A histidine exposed on a helix lay within the binding site on this target, an Hpt domain-containing protein from Pseudovibrio. Arginines and a lysine flanked it, while a neighbouring helix and loop offered hydrophobic side chains edged with acidic ones. The binder was an antibody Fv. Every structure and every effect on binding described here came from computation, not from experiment.

Target sequence: MVELHGNTRAICRDHFSSVTFDDPELQEEILELFNQQVEDFDSTLSDVVTSEVLRGVLHRFKGSARGVGAFALGDALEAGEAQAAVGAVPAMEPIRNQIGLVKLDLQQLKAASTFLAKIAPL

Starting Fv: VH: QVQLVQSGAEVKKPGASVKVSCKASGYRVRLNSINWVRQAPGQGLEWMGWIFMYNGRTDYAQKVQGRVTMTADTSTSTAYMDLRSLRSDDTAVYYCARADYYISPRPLDVWGQGTTVTVSS VL: DIVMTQTPLSLSVTPGQPASISCKSSQSVEDEFGDDKLYWYLQKPGQPPQLLIYEASFRDSGVPDRFSGSGSGTDFTLKISRVEAEDVGIYYCMQALQTPYTFGQGTKVEIK

A model of the two together, with the target as the first chain:
């Protein structure tokens, strides 16, 4: 797949900059925490035994995704949450596809943050 | 194990000031806001304001604006609430409570034990 | 400011019976994504408040399933399917859509 610039990024840069006040240390810490949630998604699901617990897990991850500007992942999680709310088994493929795109974009954000820290005077 | 531990009870006279501390422990203290909520005897809960622990940004309820100052000492993970020009109707239990601002936004999910402030002549 | 109004202000409940508490806001507490920024707390005697329900209908970790939240927009309900002795205390709703965060007046639940 050819990666596109601008509006195809999994994390909206304008939103992320706004909610983090353009502060590189805060940005790095938030990305680290969000990356942990992204990497742990399958493990987090392994103990889910009811649609009510699943609805809660998807809802919390949706909030985190939207908070950092991962809006497409947030939309996929909302659709899964709605399915869990009516007792249906959510289609996980759209969610996992967005997680994959987010993982790639997190690598780009981490690389940019490290570069700026190396060249920025303190 | 997120924990909020507050300073002990205070007895003050009208016109004085009080400074209540709230020491946070556990991961993500820097990403949290600390909110201050008070409860007058036999009354409900009243939000006073919040401070973001990372950068010290604050937002105060209009009712206490001008008399309250909230500060944070990041080196000790401690938030402070300083209420000045005390009146008898400031007698209350003062709570600190955290809110996760970014990753798990659940406002006021962990509360301190409360600090009783009595203002009497 | 968003005014939160609870009814009733007091309940006396026979153990094992249901309880229902209403919370109404003076304006919608729904954010731009459709999530209701409405929360329920229990303050047991001599204790600080504790979170029960977040965003209208989600139980916090460790909260028994006899507690359920429902509603949207301006009208919300907390239900306890079977009240137990440890459920005694004062229940508050709170909105966190905008500052100042505001609480309902509280509903005192007692066992009769």
């Amino acid at each position: 797949m050819v990666e596109l610039h601008g509006n195809t990024r999994a994390i909206c840069r304008d939103h992320f900059s706004s909610v983090t006040f353009d502060d590189p240390e805060l940005q790095e810490e938030i990305l680290e925490l969000f990356n942990q949630q992204v990497e742990d998604f399958d493990s987090t699901l392994s103990d889910v035994v009811t649609s009510e617990v699943l609805r809660g897990v998807l809802h919390r991850f949706k909030g985190s995704a939207r908070g950092v500007g991962a809006f497409a992942l947030g939309d996929a999680l909302e659709a899964g949450e709605a399915q869990a709310a009516v007792g249906a088994v959510p289609a996980m493929e759209p969610i996992r596809n967005q997680i994959g795109l987010v993982k790639l974009d997190l690598q780009q954000l981490k690389a940019a943050s490290t570069f700026l820290a190396k060249i920025a005077p303190l | 194990q997120v924990q909020l531990v507050q300073s002990g009870a205070e007895v003050k006279k009208p016109g004085a000031s009080v400074k209540v501390s709230c020491k946070a422990s556990g991961y993500r203290v820097r990403l949290n806001s600390i909110n201050w909520v008070r409860q007058a005897p036999g009354q409900g809960l009243e939000w006073m304001g919040w401070i973001f622990m990372y950068n010290g940004r604050t937002d105060y309820a209009q009712k206490v604006q001008g008399r309250v100052t909230m500060t944070a000492d990041t080196s000790t993970s401690t938030a402070y609430m300083d209420l000045r020009s005390l009146r008898s109707d400031d007698t209350a239990v003062y709570y600190c409570a955290r809110a996760d601002y970014y990753i798990s936004p659940r406002p006021l999910d962990v509360w301190g034990q409360g600090t009783t402030v009595t203002v009497s002549s | 400011d968003i005014v939160m109004t609870q009814t009733p202000l007091s309940l006396s409940v026979t153990p094992g019976q249901p309880a229902s508490i209403s919370c109404k806001s003076s304006q919608s507490v729904e954010d731009e994504f459709g999530d209701d920024k409405l929360y329920w707390y229990l303050q047991k005697p001599g204790q600080p408040p504790q979170l029960l329900i977040y965003e209208a209908s989600f139980r916090d970790s460790g909260v028994p399933d006899r507690f359920s939240g429902s509603g949207s927009g301006t009208d919300f309900t907390l239900k306890i399917s079977r009240v137990e002795a440890e459920d005694v205390g004062i229940y508050y709703c709170m909105q966190a859509l905008q500052t100042p965060y505001t609480f309902g007046q509280g509903t005192k639940v007692e066992i009769k």

H: and L: mark the antibody's heavy and light chains, and residues without a prefix belong to the target. Numbering runs sequentially along each chain and follows no antibody convention.

In the starting model, the heavy-chain loops covered Phe21, Leu26, Ile30 and Leu33 and made polar contacts with Asp23 and Glu29. The light chain faced His59 and its basic neighbours Arg55, Arg60, Lys62 and Arg66. Each variant was made from the best design so far, the working design, and compared with it.

The first variant combined H:tyrosine 54 to histidine, L:tyrosine 54 to glycine and L:glutamate 55 to histidine. The original residues hydrogen-bonded to Asp23, Arg60 and His59, respectively. Predicted binding was essentially unchanged, and the starting design was retained. Both histidines preserved the hydrogen bonds of their predecessors, whereas glycine gave up Arg60. New packing, including that of L:His55 against His59, may have offset the loss.

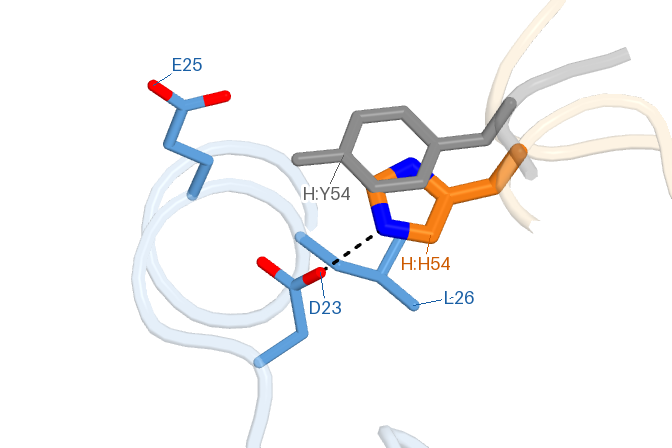
H:tyrosine 54 to histidine beside Asp23, Glu25 and Leu26, with the old side chain gray, the new one orange and target residues blue. Dashes in these pictures mark polar contacts in a single prediction; the text goes by what most predictions agree on, which may be fewer bonds.

H:tyrosine 102 to glutamine came next, together with H:serine 104 to leucine and L:glutamate 55 to leucine. The tyrosine lay against Val19 and Ile30 and hydrogen-bonded to the Val19 backbone, the serine grazed Ser64, and the glutamate bonded to His59. By the model, this variant was far less likely to bind. It could not be placed reliably on the target, so neither a contact nor a single mutation could be blamed.

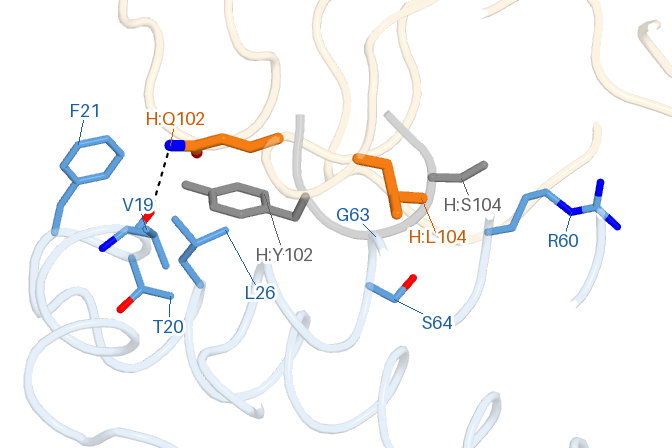
H:tyrosine 102 to glutamine and H:serine 104 to leucine, with Val19, Phe21, Arg60 and Ser64.

H:tyrosine 102 to histidine altered the same contact with Val19 and Ile30, this time alone. Predicted binding held about level. Histidine still rested on Val19 but lost Ile30 and the backbone hydrogen bond, which suggested that neither was essential.

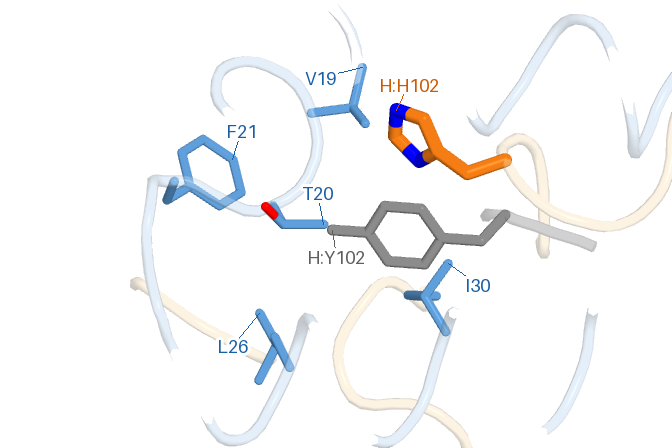
H:tyrosine 102 to histidine among Val19, Phe21, Leu26 and Ile30.

In CDR-L1, L:aspartate 35 to glutamate lengthened a side chain that formed a salt bridge with Lys62. Predicted binding improved, and this became the working design. Glutamate kept the bridge but came near the like-charged Glu78, and L:Ser57 lost a hydrogen bond to Arg55. The extra methylene may have let the carboxylate meet Lys62 more comfortably, although the contacts alone did not explain the gain.

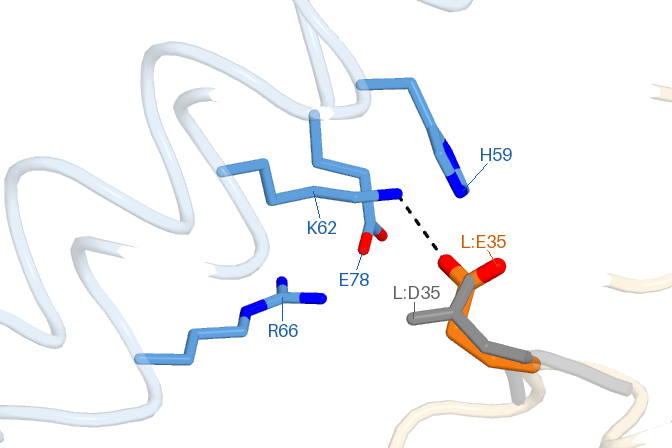
L:aspartate 35 to glutamate near His59, Lys62, Arg66 and Glu78.

H:proline 105 to serine replaced a CDR-H3 ring that sat against Gly63. The model found no appreciable difference in binding. Serine only brushed His59, while L:Ser57 regained its bond to Arg55, so the proline's packing seemed dispensable.

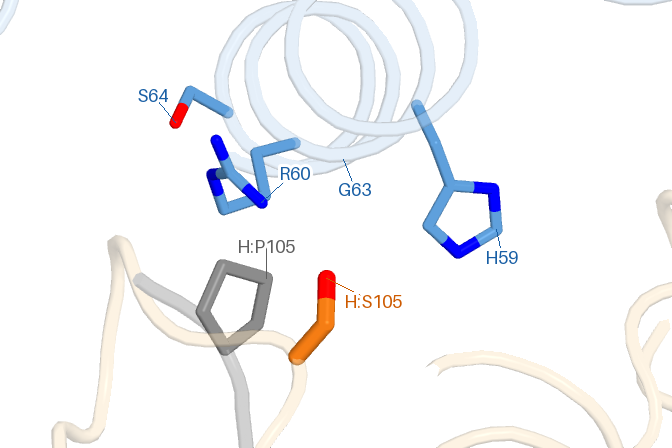
H:proline 105 to serine beside His59, Arg60, Gly63 and Ser64.

H:arginine 28 to lysine exchanged a CDR-H1 residue that paired with Glu32 and leaned on Leu33. Predicted binding stayed much the same. Lysine kept the Leu33 contact and paired with Glu29 instead, as though either acid on this helix could serve.

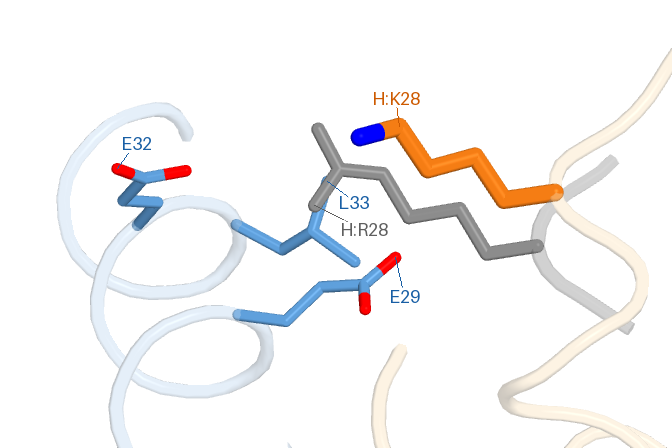
H:arginine 28 to lysine facing Glu29, Glu32 and Leu33.

Another variant joined H:arginine 30 to phenylalanine, H:proline 105 to methionine and L:glutamate 35 to tyrosine. The arginine had bridged to Glu25 and Glu29, the proline had touched Gly63, and the glutamate had paired with Lys62. Predicted binding was greatly reduced. Phenylalanine lay against Glu25, Leu26 and Glu29, methionine scarcely reached Gly63, and tyrosine contacted His59 and Lys62 while hydrogen-bonding to Arg66. H:Arg28 also lost Glu32 and Leu33. Losing salt bridges on both chains was a plausible cause, though the mutations' shares could not be separated.

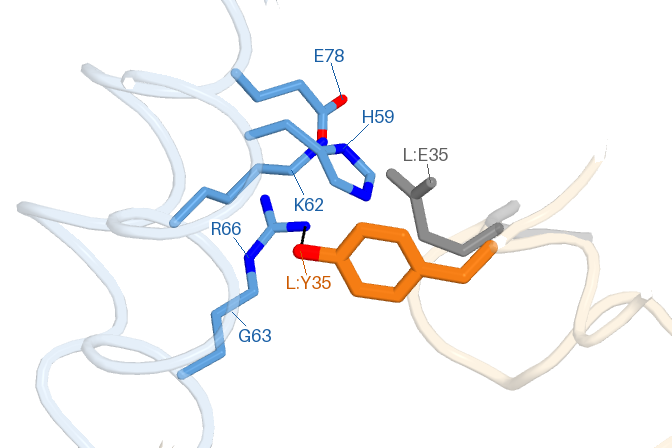
L:glutamate 35 to tyrosine with His59, Lys62, Arg66 and Glu78.

In CDR-H2, H:tyrosine 54 to arginine replaced a ring that touched Phe21 and Leu26 and hydrogen-bonded to Asp23. The variant was about as likely to bind, by the model. Arginine formed salt bridges with Asp23 and Glu25, but H:Arg30 lost Glu25 and H:Arg28 lost Glu32. Charge pairing appeared to have been redistributed with little net benefit.

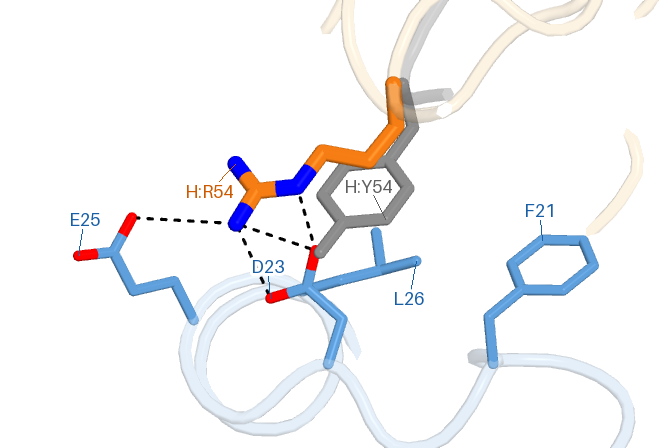
H:tyrosine 54 to arginine near Phe21, Asp23, Glu25 and Leu26.

H:tyrosine 102 to valine, H:serine 104 to leucine and L:tyrosine 54 to phenylalanine were then combined. The heavy-chain tyrosine contacted Val19 and Ile30, the serine skimmed Ser64, and the light-chain tyrosine both lay against and hydrogen-bonded to Arg60. Predicted binding was effectively unchanged. Valine packed against Ile30 and Gly67, leucine found no lasting partner, and phenylalanine stayed on Arg60 without the hydrogen bond. A smaller hydrophobic residue apparently sufficed at H:102 in this combination, and H:Leu104 was evidently not harmful in every setting.

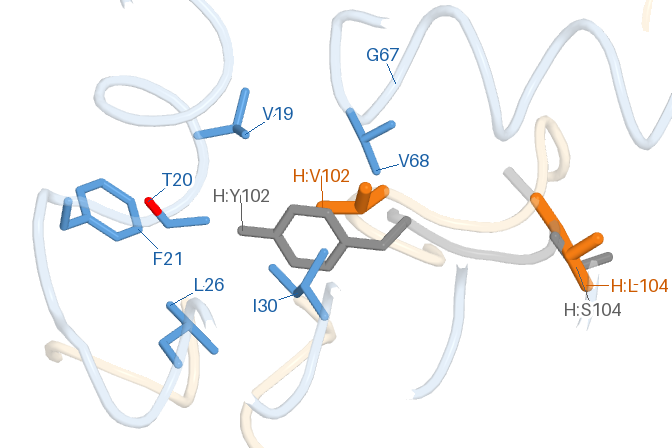
H:tyrosine 102 to valine and H:serine 104 to leucine, with Val19, Ile30 and Gly67.

L:serine 57 to aspartate put a negative charge where serine had only lightly touched Arg55. Predicted binding hardly moved. A salt bridge to Arg55 did form, but the cost of stripping water from both charges may have cancelled its benefit.

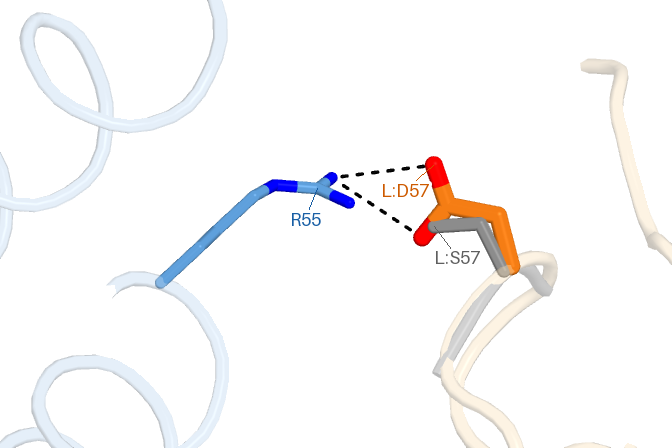
L:serine 57 to aspartate opposite Arg55.

L:glutamate 35 to aspartate was accompanied by L:serine 57 to leucine and L:phenylalanine 58 to proline. The glutamate had bridged to Lys62, the serine had grazed Arg55, and the phenylalanine had covered Arg55, Gly56 and His59. A large reduction in predicted binding followed. Aspartate paired with Lys62 and Arg66, leucine made little contact with Arg55, and proline reached only His59. Undoing the earlier glutamate mutation, removing the aromatic cover and constraining the loop with proline could all have contributed.

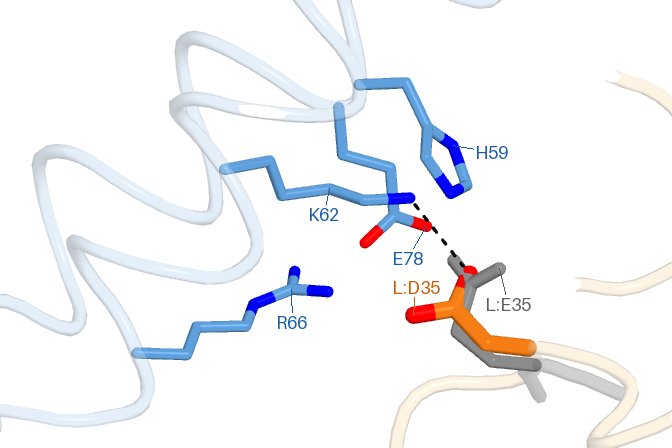
L:glutamate 35 to aspartate among His59, Lys62, Arg66 and Glu78.

On its own, L:phenylalanine 58 to tryptophan enlarged the ring lying over Arg55, Gly56 and His59. The model rated this variant less likely to bind. Tryptophan kept those contacts and added a hydrogen bond to His59, so the local contacts did not account for the decline. The larger ring may have shifted the Fv, since H:Arg30 lost Glu25 and H:Tyr54 lost Phe21.

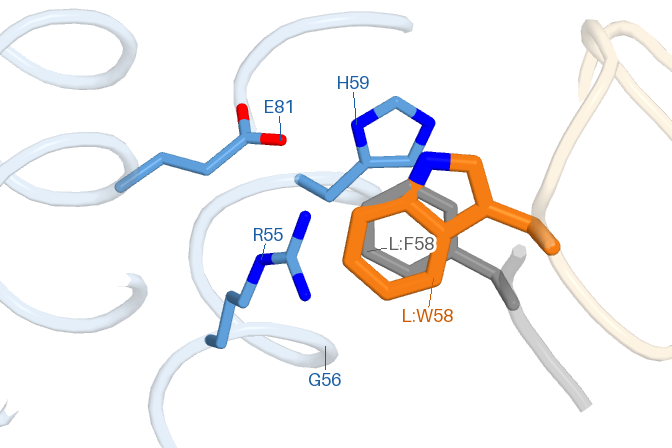
L:phenylalanine 58 to tryptophan beside Arg55, Gly56, His59 and Glu81.

H:serine 104 to glutamine extended a side chain in marginal contact with Ser64. Predicted binding remained similar. Like leucine before it, glutamine made no persistent contact, suggesting that this position had little to engage.

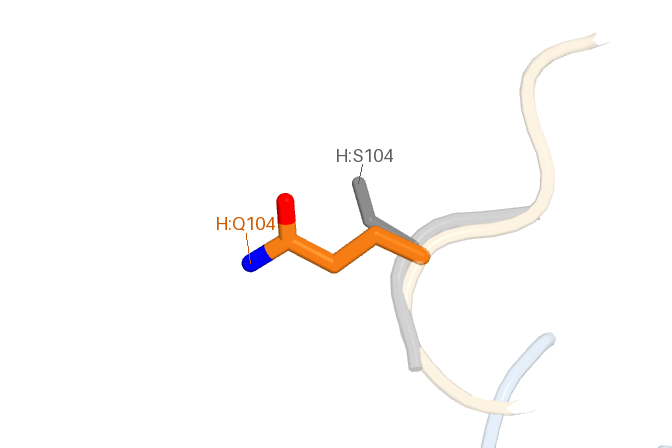
H:serine 104 to glutamine, with no target residue near enough to be drawn.

H:proline 107 to glutamate changed a CDR-H3 residue that had no stable contact with the target. Predicted binding was improved, and the mutation joined L:Glu35 in the working design. The glutamate had no stable partner in this model either, leaving the gain without a direct explanation. Attraction to the target's basic helix or a change in loop flexibility might have been responsible.

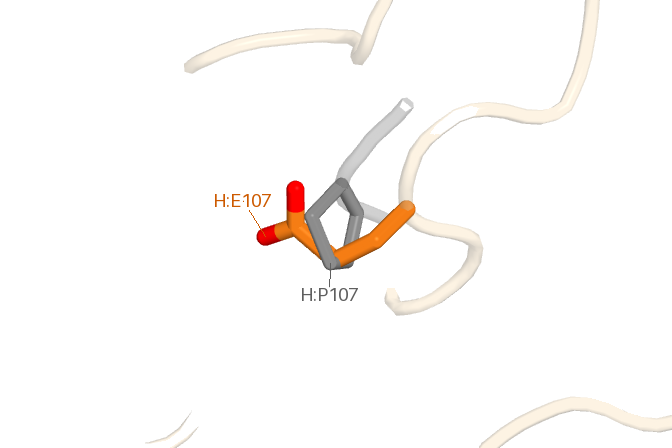
H:proline 107 to glutamate, with no target residue within drawing range.

H:serine 33 to isoleucine, H:tyrosine 101 to valine and L:arginine 59 to asparagine were introduced together. The serine had no regular target contact, the tyrosine rested on Phe21, and the arginine formed a salt bridge with Glu52. The variant was more likely to bind, by the model, and all three mutations were carried forward. None of the new residues held the target directly. However, H:Tyr102 gave up its bond to the Val19 backbone, settled against Leu33 and Phe34 and hydrogen-bonded to Gln37. The set may therefore have acted by reseating CDR-H3.

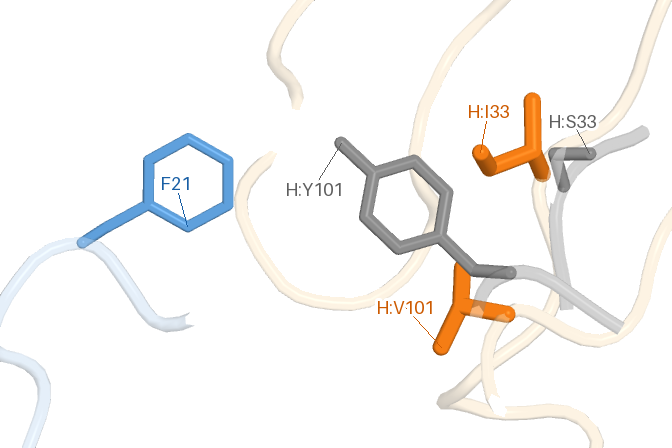
H:tyrosine 101 to valine and H:serine 33 to isoleucine, shown with Phe21.

H:tyrosine 102 to glycine removed the side chain now lodged among Leu33, Phe34, Gln37 and Ser64. Predicted binding was sharply reduced. Glycine made only glancing contact with Gly67, and a salt bridge that H:Glu107 had by then formed with Arg60 disappeared. Histidine and valine had been tolerated in earlier backgrounds, so the likely need was for a side chain that could pack and steady the loop, not necessarily tyrosine.

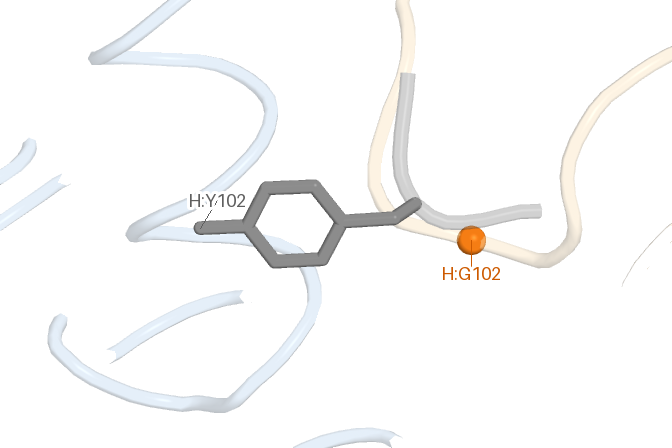
H:tyrosine 102 to glycine, with the old binder superimposed on the new pose and no target residue close enough to be drawn.

H:arginine 28 to asparagine shortened and neutralized a residue whose remaining contact was with Leu33. Predicted binding was about the same, and the working design stood. Asparagine hardly reached Leu33, implying that this contact contributed little.

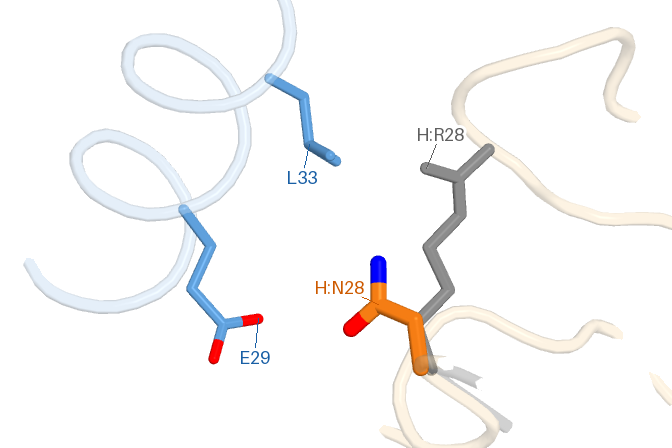
H:arginine 28 to asparagine near Glu29 and Leu33.

The best design overall differed from the start by carrying H:Ile33, H:Val101, H:Glu107, L:Glu35 and L:Asn59. Its predicted binding was greatly improved, and its interface was modelled with confidence.

Final Fv: VH: QVQLVQSGAEVKKPGASVKVSCKASGYRVRLNIINWVRQAPGQGLEWMGWIFMYNGRTDYAQKVQGRVTMTADTSTSTAYMDLRSLRSDDTAVYYCARADVYISPRELDVWGQGTTVTVSS VL: DIVMTQTPLSLSVTPGQPASISCKSSQSVEDEFGEDKLYWYLQKPGQPPQLLIYEASFNDSGVPDRFSGSGSGTDFTLKISRVEAEDVGIYYCMQALQTPYTFGQGTKVEIK

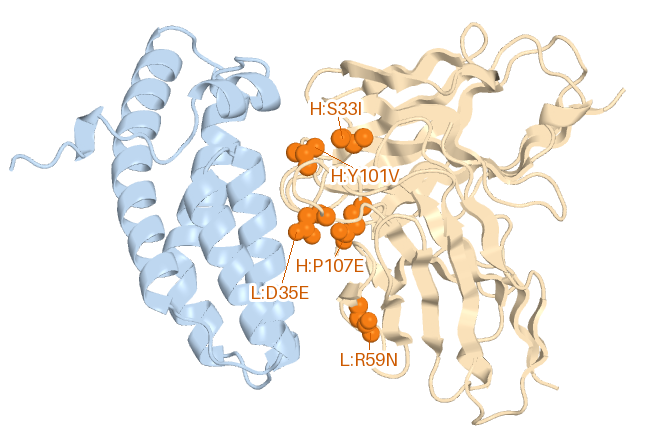
The final complex, with the target pale blue, the binder pale orange and the side chains that differ from the start as orange spheres.

On the helix bearing His59, the predictions favored acidic side chains alongside aromatic packing. Glutamate was preferred to aspartate at L:35 and to proline at H:107. In the final model, L:Glu35 paired with Lys62 and Arg66, and H:Glu107 with Arg60. Phenylalanine suited L:58, over Arg55, Gly56 and His59, better than tryptophan did, while L:Phe33, which was never varied, covered Arg66 and Phe71.

Across the rest of the site, they favored a packing side chain at H:102, where tyrosine finally met Leu33, Phe34 and Gln37, and the combination of H:Ile33, H:Val101 and L:Asn59, whose help appeared indirect. H:Phe52 covered Phe21 and Leu26, H:Arg30 paired with Glu29, and H:54 accepted tyrosine, histidine or arginine, each able to donate a hydrogen bond to Asp23. H:28, H:104, H:105 and L:57 each tolerated a single substitution without predicted gain.

The predictions argued against glycine at H:102 and tryptophan at L:58. Combinations that replaced the charges at H:30 and L:35 with aromatic rings, put proline at L:58, or joined H:Gln102 with H:Leu104 and L:Leu55 were also disfavored, though no single member was shown to be responsible. An added salt bridge or hydrogen bond was not in itself enough to improve predicted binding.